Substitutions in a minibinder directed at ATP synthase subunit E

The target was ATP synthase subunit E from Gammaproteobacteria.

Target sequence: MTAAMHPEGKASVGVQELIEKLRKQGVQNGRTEADKIISDAEAKAAELIKEAQTKADAIVGKAREEADFITKAGKEALQLAERNAILELKDYLLEQFSQQVTAVVSSSMEKEELLQKMILEVAGENNLRGEDNVEVVLPRKVIGVDELRSHPELVKKGPLLEFVTKQAADMLGEGVTFAIDDNTGIGFRLKDKDIEVELDDEAVAAVLLRHLQPRFRALLEGIVK

Starting binder sequence: SSIEDRILIILIKEIIEELREQVKEIEKNMGDDDDEGKLLVPILKIEIESLEELLEELEEEVQ

This is the structural model for those sequences.
């Protein structure tokens, strides 16, 4: 307010204006430098954030790819295990079928009534009536030879043995002989022709299974996929 | 071979009857908890069906 204060001999007034000008310029320069430091720090921070985000995205992306691979591999392994279990089930069922046929044939071939029917069918067939020296082979187990050794008085009471000695021999005519073997079922030997027909449980089961296994397999494939 | 086919026809008929009897026995004795019986019955029925088809083929050939 006092404009009368012009101390010309007092260089302090001109010095104060210079000091004030330098102070304002120093403050402005300091602000400019501070603004640059802040701007550089913000750019560096933005760069670090960008680099961190890029690395995080890569980590997450790789983890997702690995998880997808494991999931797909696990699903494929389960599907393969299911298919293998189904194939093993089919193979098991085919084996059980084959064993069942063999067991039923073996048990049926132990029945004296069935063997009598088979002998009668052969004896009534014209193919054997023209043959000489026919030998009929009978199963030892069914005729009870071991039991007869213990009780020889029972020789006359074996139904198959009685059938063979009295009835089948008359039907087959002269030249028919009988033999006993350890086989199951019956056999026929044409001695003049050196031909042997064997109808034991193993041979019959093999013939039946040759026809039945393809049919059973086809039925299984229709049911179990 | 004609004799063998005729003998096979006799055997197959007997086997079918035996299998049918086995099915009846299993079904008669089968409880709700008989898992083995529930598996065996369908298998035996398939065996019977297969044998019946073979029997028809053999009977036609013998005729």
């Amino acid at each position: 307010m006092t404009a009368a204060m012009h101390p010309e001999g007092k260089a302090s007034v001109g010095v104060q204006e210079l000091i004030e000008k330098l102070r304002k310029q120093g403050v402005q320069n300091g602000r400019t430098e501070a603004d640059k430091i802040i701007s550089d720090a913000e750019a560096k921070a933005a760069e670090l954030i960008k680099e961190a985000q890029t690395k995080a995205d890569a980590i997450v992306g790789k983890a997702r790819e690995e998880a997808d691979f494991i999931t797909k591999a696990g699903k494929e392994a389960l599907q393969l295990a299911e298919r293998n279990a189904i194939l093993e089930l089919k193979d098991y069922l085919l084996e059980q079928f084959s064993q069942q046929v063999t067991a039923v044939v073996s048990s049926s071939m132990e029945k004296e009534e069935l063997l009598q029917k088979m002998i009668l069918e052969v004896a009534g067939e014209n193919n054997l009536r023209g043959e000489d020296n026919v030998e009929v082979v009978l199963p030892r187990k069914v005729i009870g030879v071991d039991e007869l050794r213990s009780h020889p008085e029972l020789v006359k009471k074996g139904p198959l043995l009685e059938f063979v000695t009295k009835q089948a021999a008359d039907m087959l005519g002269e030249g028919v002989t009988f033999a006993i073997d350890d086989n199951t079922g019956i056999g026929f030997r044409l001695k003049d022709k050196d031909i042997e027909v064997e109808l034991d449980d193993e041979a019959v089961a093999a013939v039946l299974l040759r026809h039945l296994q393809p049919r059973f397999r086809a039925l299984l494939e229709g049911i179990v996929k | 071979s004609s004799i063998e086919d005729r003998i096979l026809i006799i055997l197959i008929k007997e086997i079918i009857e035996e299998l049918r009897e086995q099915v009846k026995e299993i079904e008669k004795n089968m409880g709700d908890d008989d898992d083995e019986g529930k598996l065996l019955v369908p298998i035996l029925k398939i065996e019977i069906e297969s044998l019946e088809e073979l029997l028809e083929e053999l009977e036609e050939e013998v005729q």

All structures and changes in binding described here were computed, and none was measured.

Following Q22E, the binder was predicted to bind about as strongly as before. Q22, in its first helix, had hydrogen-bonded to target Q100, which the glutamate only grazed. That bond apparently contributed little, and the starting design remained the current lead.

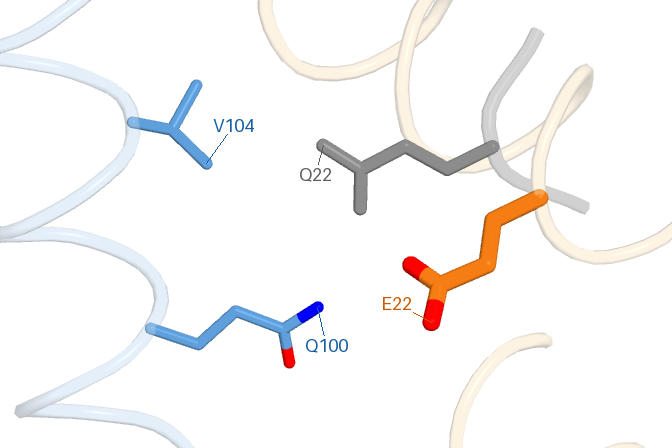
Q22E beside target Q100 and V104, with the old side chain gray, the new one orange and target residues blue. Only one of the repeated predictions is pictured each time, with dashes for its possible hydrogen bonds; only those that persist from model to model count as bonds in the text.

The L8R variant engaged the target less strongly than the current lead in the prediction. L8, in the first helix, had rested against target V207, and with arginine the complex could not be modelled reliably. A charge was probably unwelcome on this nonpolar surface.

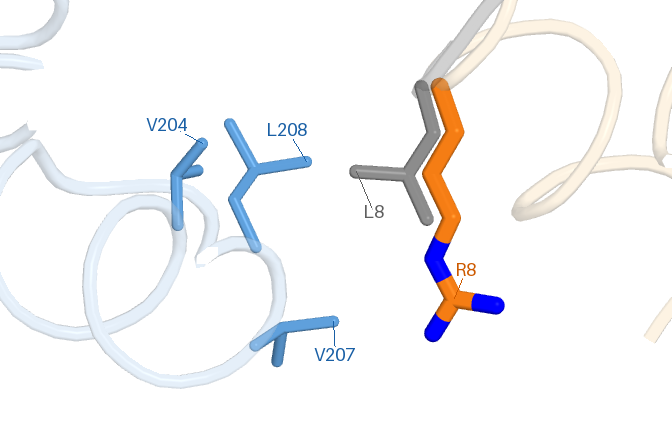
L8R near target V204, V207 and L208.

With E18R, E47S and E57D together, predicted binding went down. The original glutamates had formed salt bridges with target K111 (E18) and R215 (E57) and lain against target F97 and Q100 (E47). The variant had no dependable placement, and no substitution could be singled out.

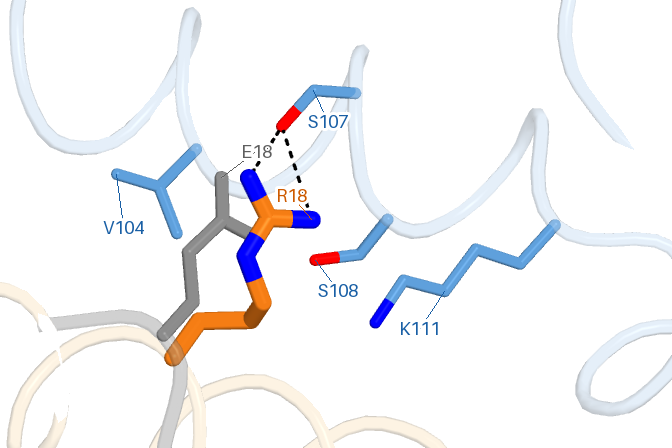
E18R near target V104, S108 and K111.

Following I46A, the binder was predicted to bind far more strongly. Alanine in the second helix kept the isoleucine's contacts with target F216 and L219. In the first helix, I7 gained target F188 and I10 gained target L114 and M118, although I3 and L11 lost some contact. The smaller side chain may have let the whole binder seat better. This design became the current lead.

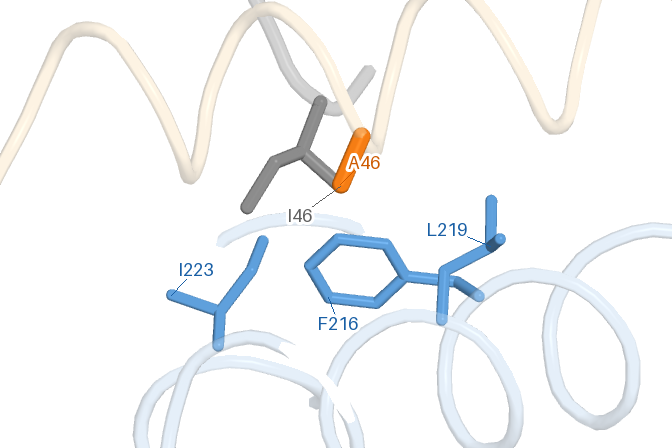
I46A against target F216, L219 and I223.

The variant with E4S, I7K and E53D was predicted to engage the target far less strongly than the current lead. K7 formed a salt bridge with target E125 but lost the isoleucine's contact with target F188, while S4 and D53 fell away from target L199 and R215, respectively. Placing a charge among hydrophobic residues was a plausible cause, though not an isolated one.

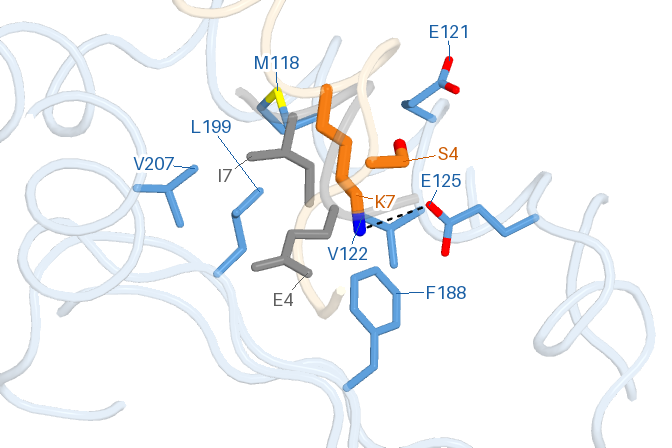
I7K and E4S near target M118, V122, E125, F188 and L199.

For E49L with V62Y, computed binding went down. Leucine lay against target L219 as the glutamate had, and neither residue at position 62 made lasting contact with the target. The contacts did not explain the loss.

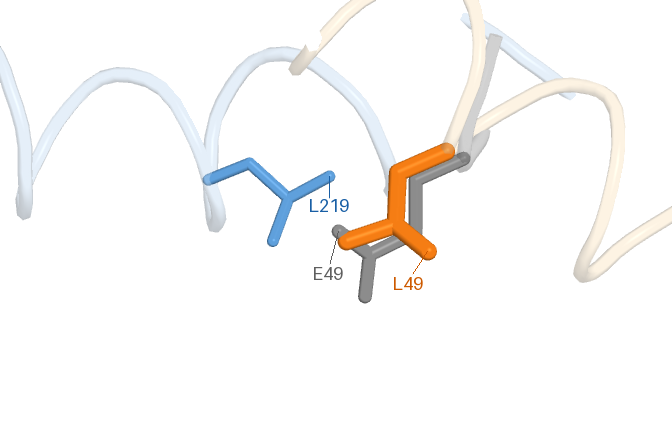
E49L beside target L219.

Following E14D, L54A and E57T, the binder was expected to bind far more weakly. D14 kept the salt bridge to target K111 and added a hydrogen bond to target S108. In the second helix, however, A54 gave up most of the leucine's contact with target H211, L212 and R215, and T57 lost the salt bridge to that arginine. These losses seemed the likelier cause.

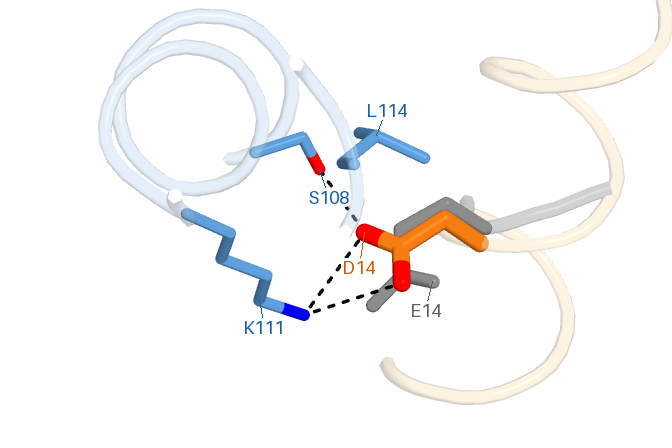
E14D near target S108, K111 and L114.

The Q22R variant engaged the target far less strongly than the current lead in the model. Glutamine had only brushed target Q100, and arginine found no steady partner. Elsewhere, binder I10 lost target L114 and M118, and binder S50 lost its hydrogen bond to the backbone of target F216, suggesting that the arginine disturbed the overall fit.

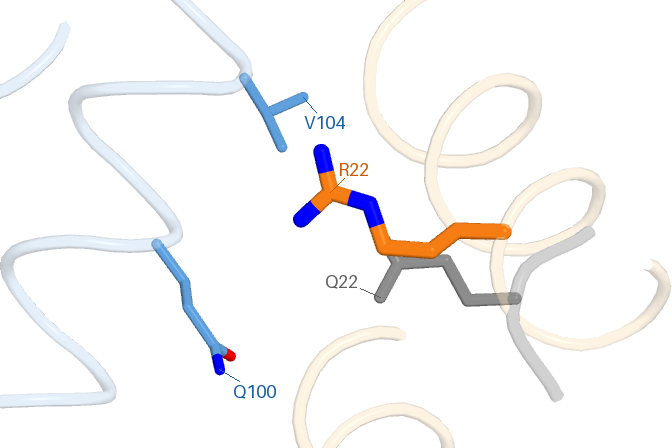
Q22R near target Q100 and V104.

With I10E, predicted binding dropped sharply. The isoleucine had covered target L114, M118 and E121, whereas glutamate brought a negative charge close to E121. Binder I3 and I7 also lost hydrophobic contacts, so repulsion and lost packing probably combined to loosen the first helix.

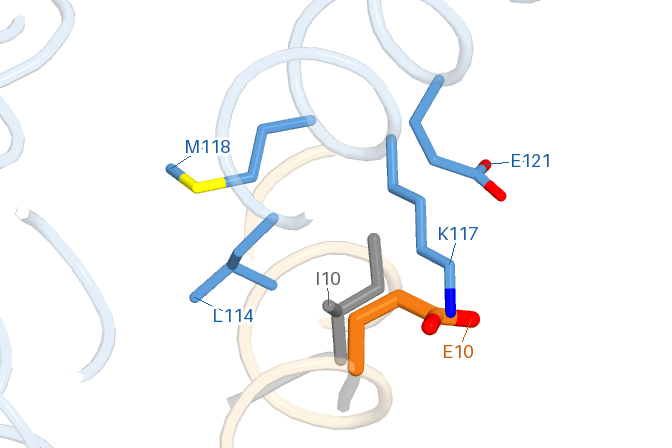
I10E among target L114, K117, M118 and E121.

Following R6W and E18A, the binder was predicted to bind far more weakly. R6 had formed salt bridges with target E121 and E125, and E18 had lain against target V104. No trustworthy complex emerged, leaving the effects of the bulky tryptophan and the truncation to alanine unresolved.

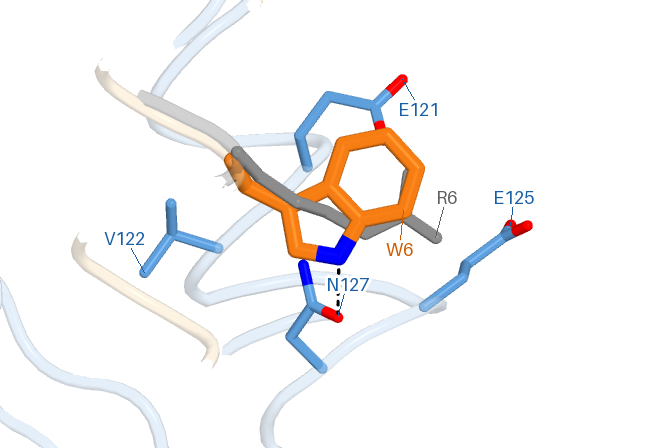
R6W near target E121, V122, E125 and N127.

The variant with L39F and P42K was predicted to engage the target more strongly than the current lead, and replaced it. L39 had made no stable contact, but phenylalanine reached target L93, I223 and V224. K42 touched target I223 as the proline had, and binder I43 joined it there. The aromatic ring probably extended the hydrophobic interface, although removing a proline from the second helix could also have helped.

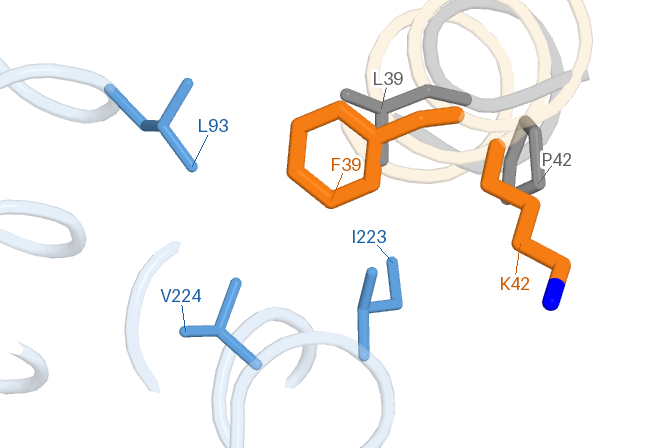
L39F and P42K beside target L93, I223 and V224.

For L11K, S50M and E53W together, modelled binding fell steeply. L11 had sat among target M109, M118 and V204, S50 had fitted against target R215 and F216, and E53 had skimmed that arginine. The variant could not be positioned with confidence. Either burying a lysine or crowding the second helix with larger residues could have been responsible.

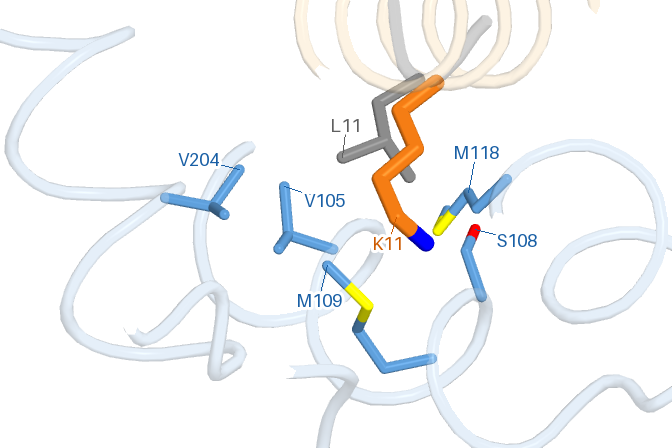
L11K, laid onto the earlier design's pose, near target M109, M118 and V204.

Following E4Q, R6I and Q22E, the binder was predicted to bind more strongly. Q4 settled more fully against target L199, and E22 hydrogen-bonded to target Q100. I6 exchanged the arginine's salt bridges for nonpolar contact with target E121, V122 and N127, and binder I3 regained target V122. Because Q22E alone had made little difference in the starting design, closer packing near the N-terminus was the more likely explanation. All three substitutions were carried into the new current lead.

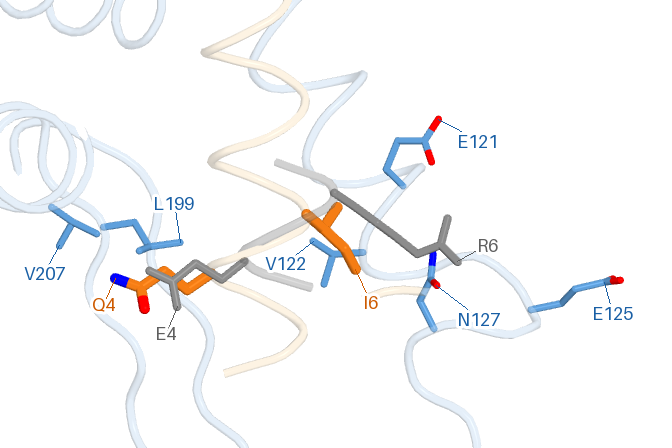
R6I and E4Q near target E121, V122, N127 and L199.

The variant with I15W and S50E engaged the target far less strongly than the current lead in the prediction. Tryptophan kept the isoleucine's contacts with target V101 and V104 and reached target L212, while E50 gained a salt bridge to target R215 but lost the serine's contact with target F216. Binder E22 also lost its hydrogen bond. The larger side chains may have pushed the helices out of their preferred position.

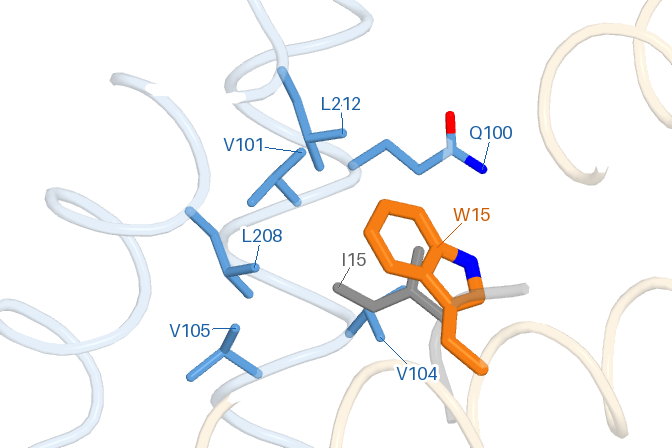
I15W among target V101, V104, L208 and L212.

With I7M, computed binding decreased greatly. Methionine retained target M118, F188 and L199 and added target V122, but binder I3 lost target F188 and binder L51 lost target F97. The local contacts did not account for so large a change; the branched, less flexible isoleucine may simply have fitted better.

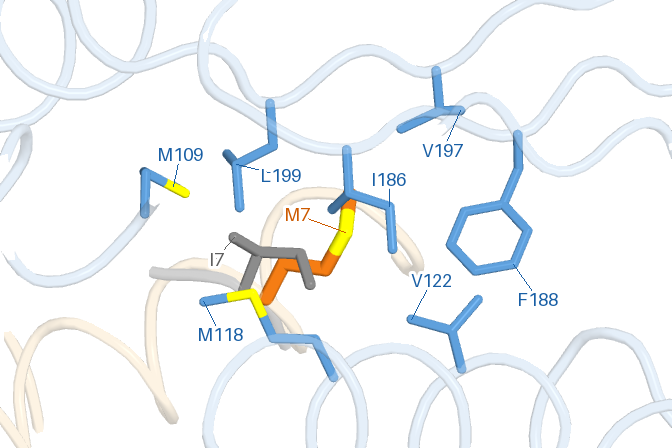
I7M among target M118, V122, F188 and L199.

Following S2T, L19R and L54S, the binder was expected to bind far more weakly. T2 moved from the vicinity of target N127 to touch target R129, and R19 hydrogen-bonded to target Q100, where leucine had packed. S54 traded the leucine's contacts with target H211 and L212 for a hydrogen bond to target R215. The new polar bonds apparently did not compensate for the lost packing.

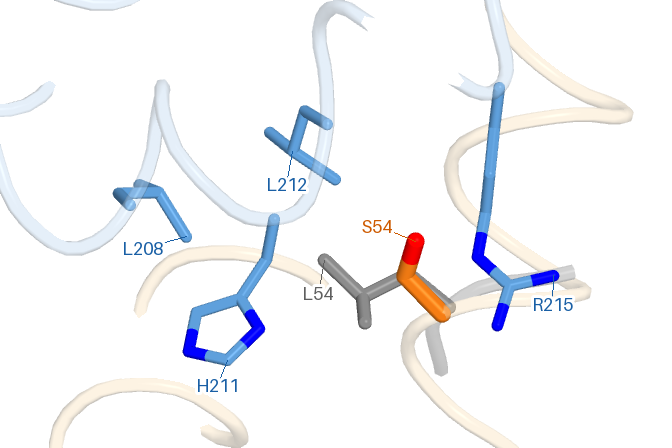
L54S near target H211, L212 and R215.

The variant with S2R and E47K was predicted to engage the target about as strongly as the current lead, which was retained. Unlike the serine, R2 formed a salt bridge with target E125, but it also approached the like charge of target R129. K47 preserved the glutamate's contacts with target F97 and F216 and added hydrogen bonds to target Q96 and Q100. Position 47 seemed to accept either charge, perhaps because both side chains have a nonpolar stem.

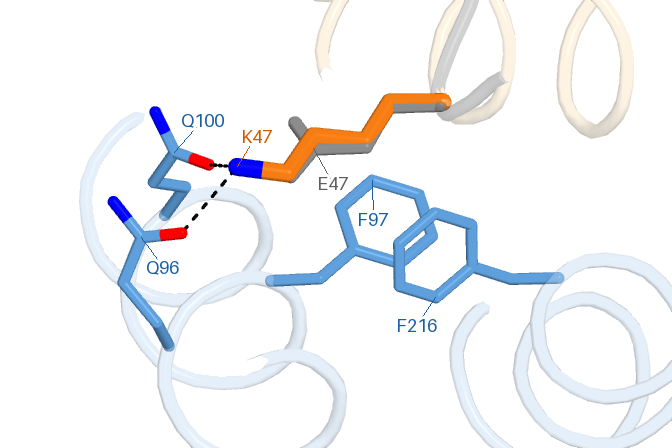
E47K near target Q96, F97, Q100 and F216.

With L54N, predicted binding went down. Asparagine still touched target L212 but lost the leucine's contact with target H211. This isolated substitution supported a need for hydrophobic bulk at position 54, consistent with the designs containing alanine or serine there.

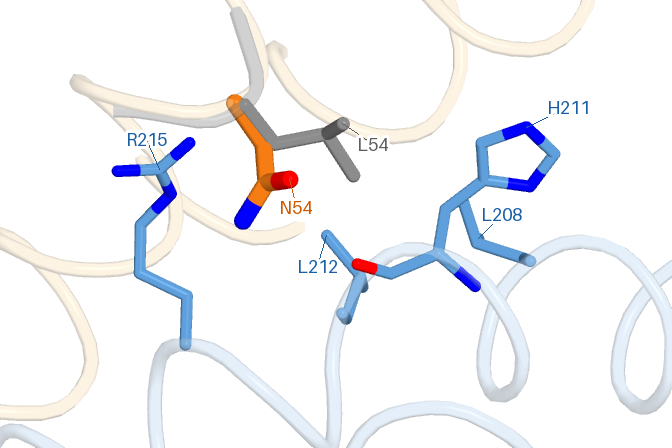
L54N near target H211, L212 and R215.

The best design overall carried E4Q, R6I, Q22E, L39F, P42K and I46A. It was predicted to bind far more strongly than the starting binder, and its interface was modelled with confidence.

Final binder sequence: SSIQDIILIILIKEIIEELREEVKEIEKNMGDDDDEGKFLVKILKAEIESLEELLEELEEEVQ

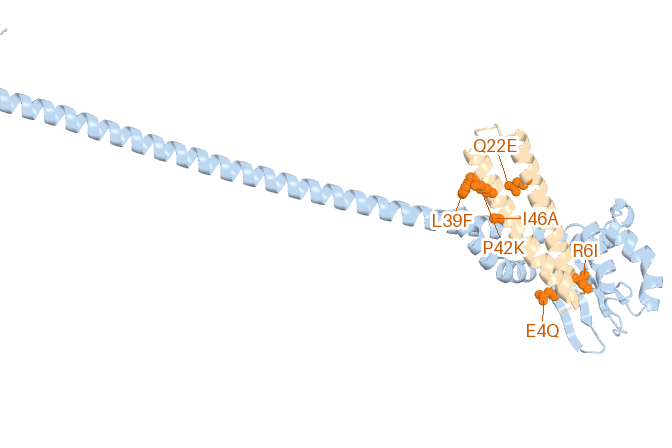
The final complex, with the target pale blue, the binder pale orange and side chains that differ from the start as orange spheres.

For this target, the predictions favored two closely fitted hydrophobic helix faces. On the binder's first helix, isoleucine suited position 7, against target M118, F188 and L199, and position 10, against target M118 and E121. Aliphatic residues at positions 3, 6, 8, 11 and 15 completed that face. On the second, the predictions favored a small residue at position 46, against target F216 and L219, and leucine at position 54, against target H211 and L212. With less certainty, they supported phenylalanine at position 39, a small residue at position 50, and glutamates at positions 53 and 57 facing target R215.

The predictions argued against charges at binder positions 8 and 10, and probably 7 and 11, as well as arginine at position 22, methionine at position 7 and small or polar residues at position 54. Added hydrogen bonds and salt bridges generally brought no predicted gain when they came at the expense of hydrophobic fit.